# Side-chain substitutions in a minibinder against a MobA-like protein

The target is a MobA-like NTP transferase domain-containing protein from Enterobacterales.

Target sequence: MTQIDCVITAAGLSSRMGQWKMILPWQDGIMLDASIKNARGFCSRIILVTGFRHQELAQRYIHDAQIKIVYNPDYQSGLFTSVQAGAAHVQTEYCFLTHGDLPCLDYAIFNTLWHLRGDYALMPHYQGKPGHPILLPRQRLLQASRLSHLRSMREALMAGEYRVCEINHPEIIFDIDTPEDFISLQNKTPDQLNDNP

Starting binder sequence: QLFFSLAIARRLKERAESYTRRQRRAALYMLFIQLARTRGEKQAETLAALKELHAAFEEIDGPYKNVNNYFGDNDPNETFAERMERIARQ

In silico complex, binder last:
């Protein structure tokens, strides 16, 4: 377990993926559970930024000492406010930034990015498509989060020093396009634990 | 947008035994969430899909837990069927 904070945005209306997807049933829980579990496999502490239904999410995770729950009352103003709220609680020199609806980010993805870290925003891509998690110094995250006049956090990160790295793992751009895909994925898990041992 | 149509629900019903209990349960819970978040013709279609699929899957798996267990709803004693009827009355 590396001593690094991971900011996970789960505030709802500010998320491009939408809070709807992160609370969808996923295996034995919801997508957010898996997103958190995967980040905990590498990161020492999770900063979970909540907004919409924050009391329900807080109740769900209140007993996990590795999770710092940060309520952003301004979540309706956009993703920048949620990233800023999370960034303010980062205690490590570097941090990861990711979303709560990416349930398949495994240890190898976090570890690969960690070994490529530097004084820049490290932005993983799969076949040219931008993905998560993003790894950067906390000071760069704080600076980028203040550029709320820009159209997106990605644009804000690219306004400073950044590097793109190709990661041959489609999980970093995870999306579910059809109900059949959603159903088929219920039995797949990175930890190899199976309901039929 | 992820939408479970009646046609999709009927395809899932046709293959009900080929899925795991986890897969069947996830489909029902998704349809319940969809029911709560749709209106008009889409809500009516969702209710029809949910009723058909729930009947078929319950015959295989037995009664299901309250769908809100995934999001921490505070009524652990409400069955899936009871919650479906309550939402449909709203």
């Amino acid at each position: 377990m590396t001593q690094i904070d991971c900011v996970i945005t789960a505030a709802g209306l500010s998320s491009r993926m939408g809070q709807w997807k992160m609370i969808l049933p996923w295996q034995d829980g919801i997508m957010l559970d898996a997103s958190i579990k995967n980040a905990r496999g590498f990161c020492s502490r999770i900063i979970l930024v909540t907004g919409f239904r924050h009391q329900e999410l807080a109740q769900r995770y209140i007993h996990d000492a590795q999770i710092k729950i940060v309520y952003n009352p301004d979540y309706q103003s956009g993703l920048f406010t949620s990233v800023q709220a999370g960034a303010a609680h980062v205690q490590t020199e570097y941090c990861f930034l990711t979303h709560g609806d990416l349930p398949c980010l495994d240890y190898a993805i976090f570890n690969t990015l960690w070994h490529l870290r530097g004084d820049y925003a490290l932005m993983p891509h799969y076949q040219g498509k931008p993905g998560h998690p993003i790894l950067l110094p906390r000071q760069r995250l704080l600076q980028a989060s203040r550029l709320s006049h820009l159209r997106s956090m990605r644009e804000a990160l690219m306004a400073g020093e950044y590097r793109v790295c190709e990661i041959n793992h489609p999980e970093i751009i995870f999306d579910i396009d059809t109900p059949e895909d959603f159903i088929s994925l219920q039995n797949k898990t990175p930890d190899q634990l199976n309901d039929n041992p | 947008q992820l939408f479970f149509s009646l046609a999709i629900a009927r395809r899932l019903k046709e293959r009900a035994e080929s899925y795991t209990r986890r897969q069947r349960r996830a489909a029902l819970y998704m349809l319940f969430i969809q029911l709560a978040r749709t209106r008009g013709e889409k809500q009516a279609e969702t209710l029809a899909a949910l009723k058909e699929l729930h009947a078929a899957f319950e015959e295989i798996d037995g009664p299901y837990k309250n769908v809100n267990n995934y999001f921490g709803d505070n009524d652990p004693n409400e069955t899936f069927a009871e919650r479906m009827e309550r939402i449909a009355r709203q």

All structures and binding outcomes here are computed predictions, not measurements.

## Contacts along the target's C-terminal helix

The first mutant has isoleucine in place of Phe4 and tyrosine in place of Arg22. Phe4, in a loop, rests against target Pro179 and Ile183. Arg22, in helix 2, forms a salt bridge with target Asp28 and a hydrogen bond to the backbone of target Gln186. With both substitutions applied, predicted binding is greatly reduced, and the starting design remains the parent sequence. The mutant cannot be placed reliably on the target, and either the lost ring or the lost charge could be responsible.

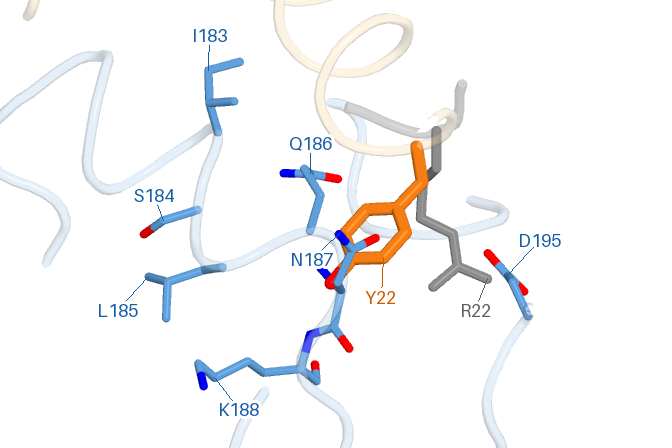
Tyrosine (orange) in place of binder Arg22 (gray), overlaid on the parent's pose, with target residues including Gln186 and Asn187 in blue. Throughout, dashed lines are the polar contacts of just the one model drawn; only those that persist from model to model count as bonds in the text.

Glutamate in place of Gln23 alters a helix 2 residue that touches target Ile183 and Asn187 and hydrogen-bonds to the Ile183 backbone. This mutant's modelled binding is far weaker than that of the parent sequence. No dependable complex emerges. Glutamate has glutamine's shape but cannot donate a hydrogen bond to a backbone carbonyl, which may explain the loss.

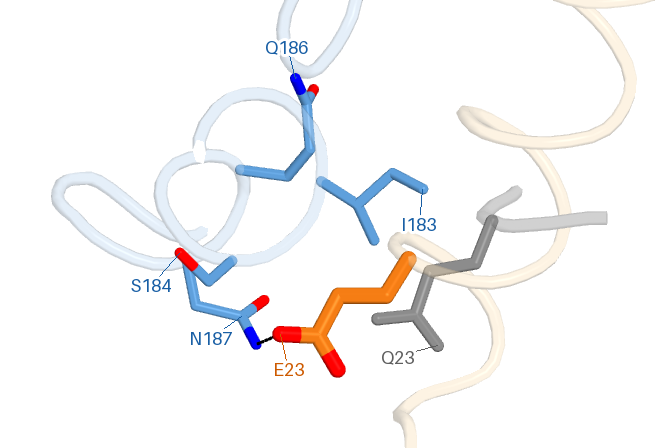
Glutamate in place of binder Gln23, with target Ile183 and Asn187.

Arginine in place of Ala27 changes a helix 2 position that only grazes target Ile183. The predicted result is a large regression from the parent sequence. The binding geometry is uncertain, but a long, charged side chain probably fits poorly beside this hydrophobic residue.

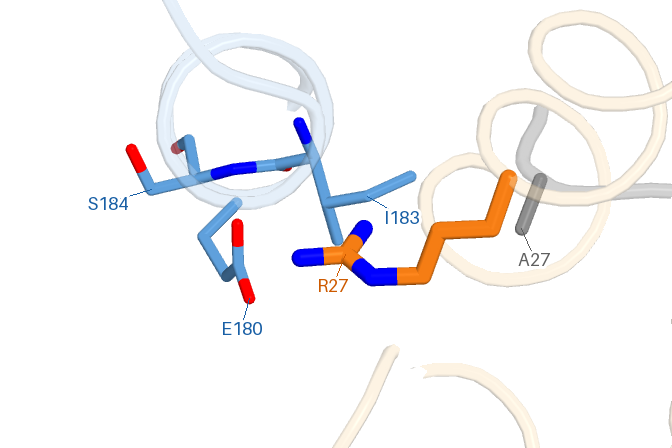
Arginine in place of binder Ala27, overlaid on the parent's pose near target Glu180 and Ile183.

The next mutant has asparagine in place of Arg22 and glycine in place of Gln23, the residues that bond to the target backbone at Gln186 and Ile183. Following these substitutions, the binder is expected to bind much less tightly. Its placement is unresolved. Asparagine may be too short to replace arginine, while glycine removes a side chain and tends to destabilize helices.

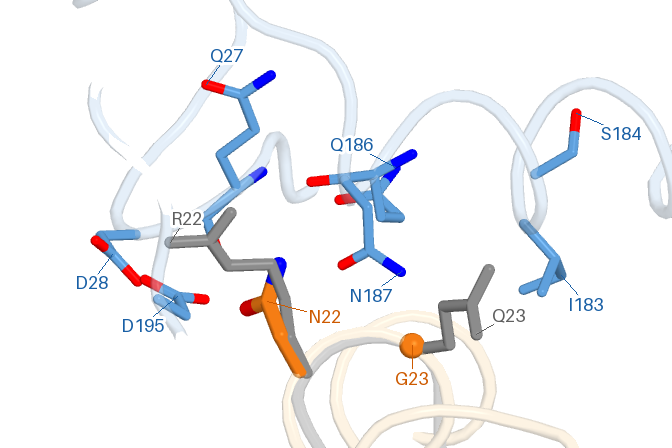
Asparagine and glycine in place of binder Arg22 and Gln23, overlaid on the parent's pose near target Asp28, Ile183 and Gln186.

Arginine in place of Gln23 is paired with leucine in place of Phe71, a loop residue lying against target Ile23, Arg53, Glu56 and Leu57. With this pair applied, computed binding falls sharply. No trustworthy arrangement is found, so possible crowding by arginine cannot be separated from the loss of aromatic surface.

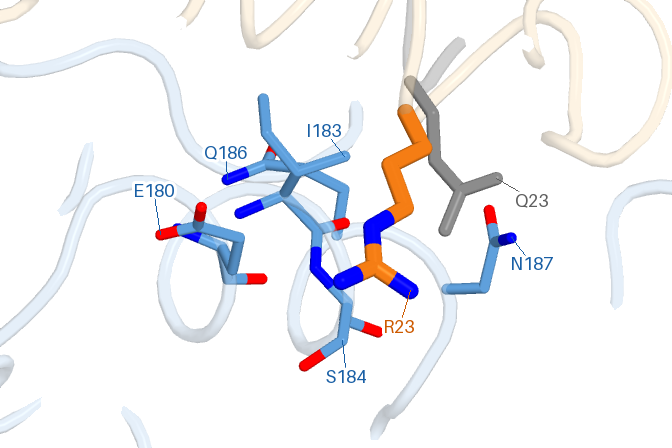
Arginine in place of binder Gln23, overlaid on the parent's pose near target Ile183 and Asn187.

## Contacts around the target's N-terminal segment

Glutamine in place of Tyr29 and aspartate in place of Arg37 both alter helix 2. Tyr29 contacts target Pro25, while Arg37 lies against target Trp20, near the like charge of target Arg53. This mutant's predicted binding is stronger, and it becomes the parent sequence. Gln29 keeps the Pro25 contact, Asp37 has no stable partner, and binder Leu2 gains a backbone hydrogen bond to target Gln19. Neither substitution is tested alone here, so the gain cannot be assigned to glutamine or to relief of charge repulsion.

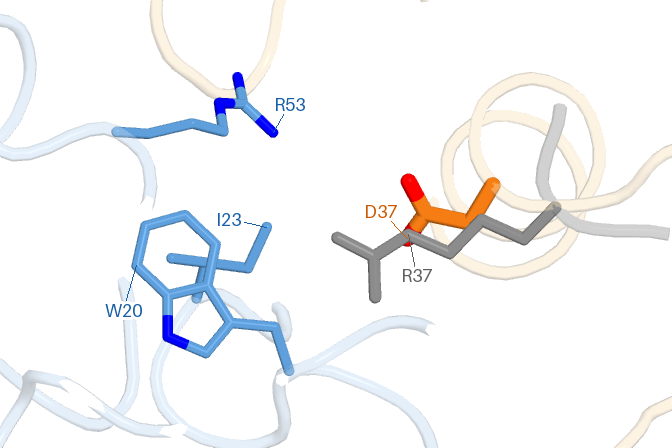
Aspartate in place of binder Arg37, with target Trp20, Ile23 and Arg53.

Arginine in place of Gln1 changes the binder's N-terminus, which brushes target Asp177. The prediction is essentially no change from the parent sequence, which is retained. Arg1 reaches target Met17, and binder Leu2, Ile8 and Leu12 gain contacts, while binder Ala26 loses target Phe182. These shifts may offset one another.

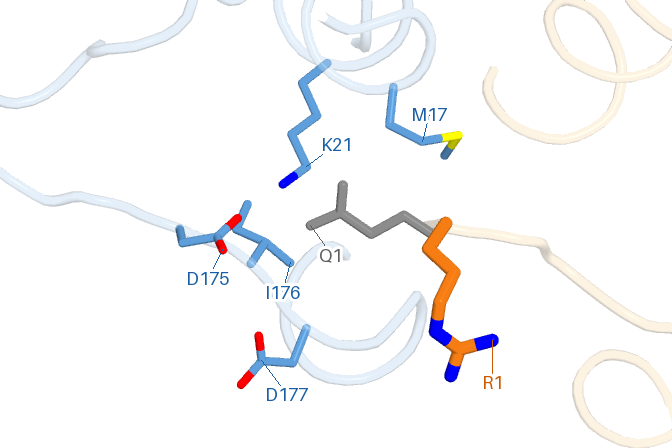
Arginine in place of binder Gln1, with target Met17, Lys21 and Asp177.

Phenylalanine in place of Ile33 enlarges a helix 2 residue that sits against target Ile23 and Leu24. Following this substitution, the binder is expected to bind more tightly, and Phe33 is carried forward. The ring keeps both contacts and adds target Pro25, probably covering this nonpolar patch more fully than isoleucine can.

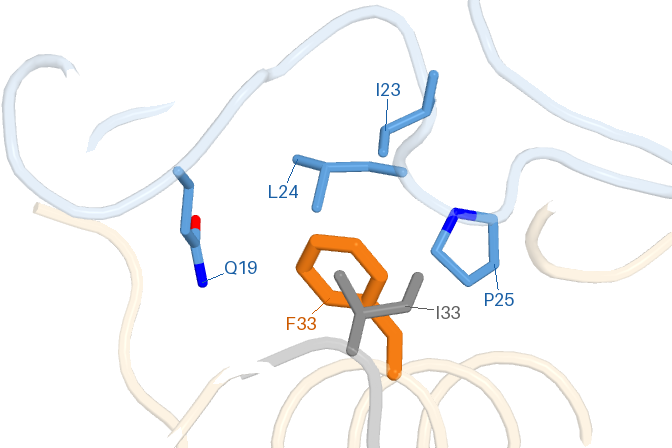
Phenylalanine in place of binder Ile33, with target Ile23, Leu24 and Pro25.

Arginine in place of Asp37 restores the starting residue where aspartate now just skims target Gly18. With arginine back, predicted binding is enhanced, and this mutant becomes the parent sequence. Arg37 makes only marginal contact with target Ile23, but binder Leu2 now meets target Leu24, and binder Met30 meets target Pro25. The benefit may be indirect, since arginine's own contacts do not explain it. It also argues against a need for negative charge here.

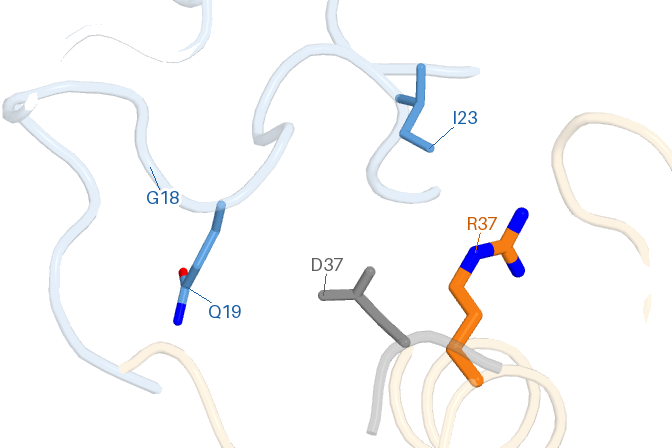
Arginine in place of binder Asp37, with target Gly18, Gln19 and Ile23.

## The binder's loops and the start of helix 2

Tryptophan in place of Phe71 enlarges a ring that now contacts target Trp20, Ile23, Ile30, Glu56, Leu57 and Arg60. This mutant's modelled binding is on par with that of the parent sequence, so Phe71 stays. Trp71 keeps all these partners except Arg60, while binder Leu2 and Ala26 lose contacts. The site appears to accept a larger ring without rewarding it.

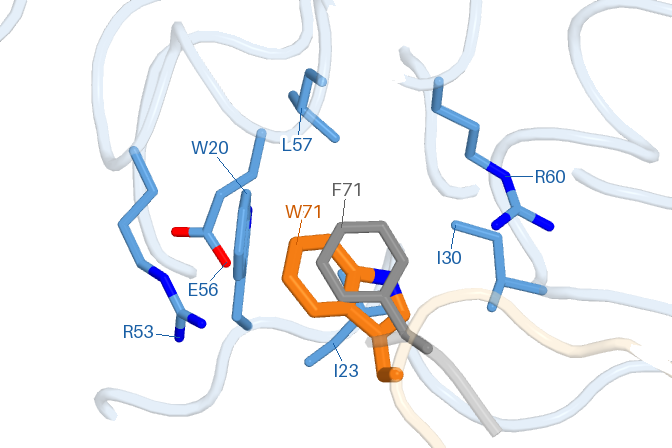
Tryptophan in place of binder Phe71, with target Trp20, Ile23, Leu57 and Arg60.

Glutamate in place of Arg22 reverses the charge of a residue that bonds to the backbone of target Gln186 and now pairs with target Asp191. The computed outcome is a large step back from the parent sequence. Glu22 only grazes target Asn187, and binder Phe4 and Ala26 lose target Phe182, although other contacts form. Glutamate can replace neither the hydrogen bond nor the salt bridge, and nearby acidic residues probably repel it.

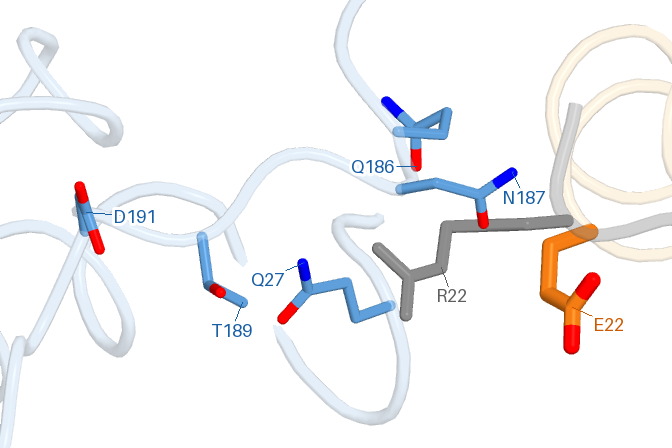
Glutamate in place of binder Arg22, with target Gln186, Asn187 and Asp191.

Glutamate in place of Phe4 changes the loop residue covering target Pro179, Phe182 and Ile183. Following this substitution, the binder is predicted to bind far less tightly. It has no well-defined position on the target, plausibly because a carboxylate is costly to bury against nonpolar side chains.

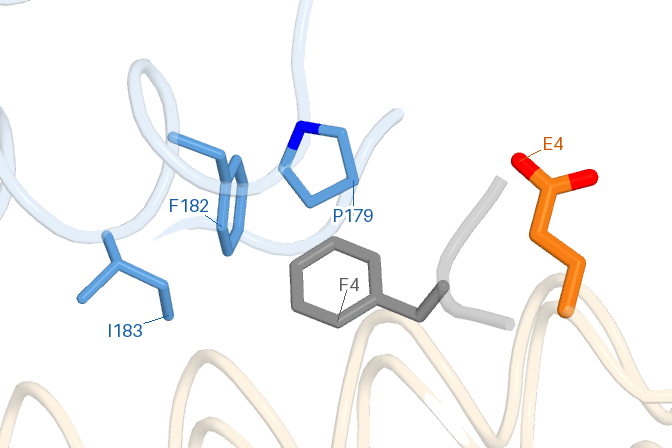
Glutamate in place of binder Phe4, overlaid on the parent's pose near target Pro179, Phe182 and Ile183.

Serine in place of Gln1 accompanies leucine in place of Gln23. Gln1 lightly touches target Gln19 and Asp177, whereas Gln23 now hydrogen-bonds to both target Asn187 and the Ile183 backbone. With both applied, modelled binding is greatly reduced. No reliable complex is obtained. Leucine is the likelier cause, since its side chain cannot form those bonds, but its effect is not isolated.

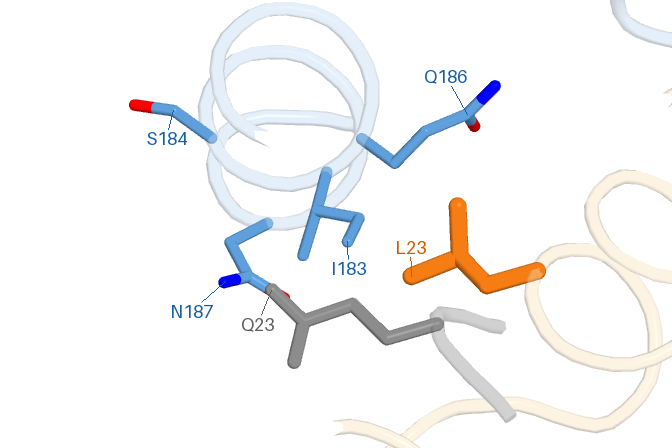
Leucine in place of binder Gln23, with target Ile183 and Asn187.

Tryptophan in place of Phe4 and tyrosine in place of Phe71 alter the rings facing the target patches around Phe182 and Leu57, respectively. This mutant's predicted binding is far weaker than that of the parent sequence. Trp4 keeps its partners, but Tyr71 retains only target Ile23 and Ile30, and binder Leu2 loses its hydrogen bond and its contacts with target Thr178 and Pro179. The hydroxyl may suit its site poorly, or the bulkier tryptophan may displace Leu2.

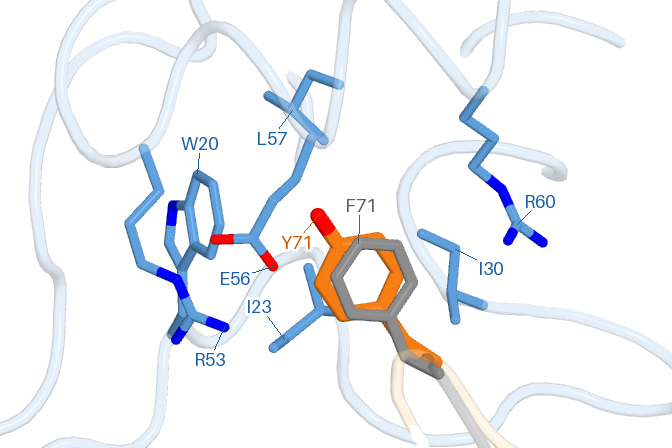
Tyrosine in place of binder Phe71, with target Trp20, Ile23, Ile30 and Leu57.

Glycine in place of Gln1 removes the side chain that brushes target Gln19 and Asp177. The prediction is a regression from the parent sequence. Gly1 skims target Asp177, Thr178 and Pro179. Despite some new contacts, binder Leu2 loses its hydrogen bond to target Gln19 and its hold on target Leu24 and Pro179. A more flexible terminus may unsettle Leu2.

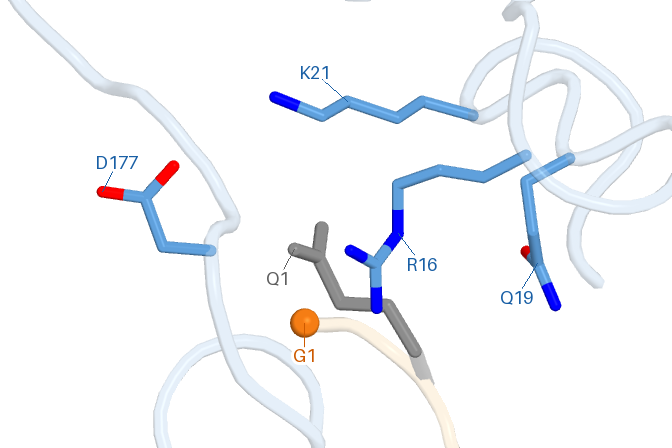
Glycine in place of binder Gln1, with target Gln19, Lys21 and Asp177.

## The interface as a whole

The best design has glutamine in place of Tyr29 and phenylalanine in place of Ile33. Its interface is modelled with confidence, and its predicted binding is far better than that of the starting design.

Final binder sequence: QLFFSLAIARRLKERAESYTRRQRRAALQMLFFQLARTRGEKQAETLAALKELHAAFEEIDGPYKNVNNYFGDNDPNETFAERMERIARQ

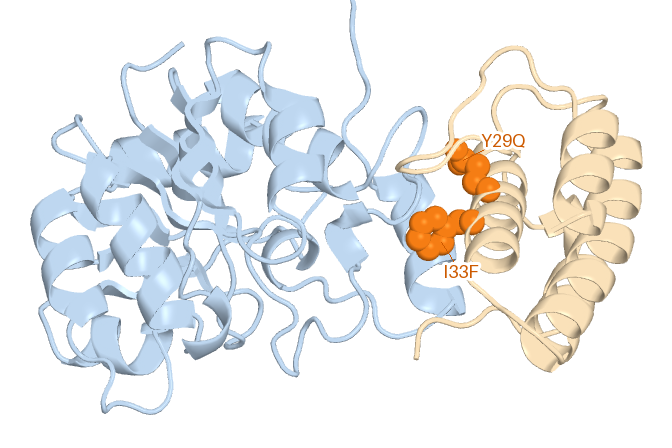
The final complex, with the target pale blue, the binder pale orange and the side chains that differ from the start as orange spheres.

The predictions favor hydrophobic cover on three target patches. Binder Phe4 covers target Pro179, Phe182 and Ile183. Binder Phe33, assisted by Met30, covers target Ile23, Leu24 and Pro25. Phenylalanine or tryptophan at binder position 71 fills the site around target Trp20, Ile30 and Leu57.

They also favor hydrogen-bond donors at the end of the target's C-terminal helix: binder Arg22, which also pairs with an acidic residue, and binder Gln23. Elsewhere on the binder, they favor alanine over arginine at position 27, arginine over aspartate at 37, and an N-terminus that keeps Leu2 seated. Gln29 bonds to the backbone of target Gln27, though its separate contribution is untested.

The predictions argue against acidic residues at binder positions 4, 22 and 23, glycine at position 1, and Trp4 combined with Tyr71. Every mutant that replaces Phe4, Arg22 or Gln23, alone or in combination, is predicted to bind far more weakly.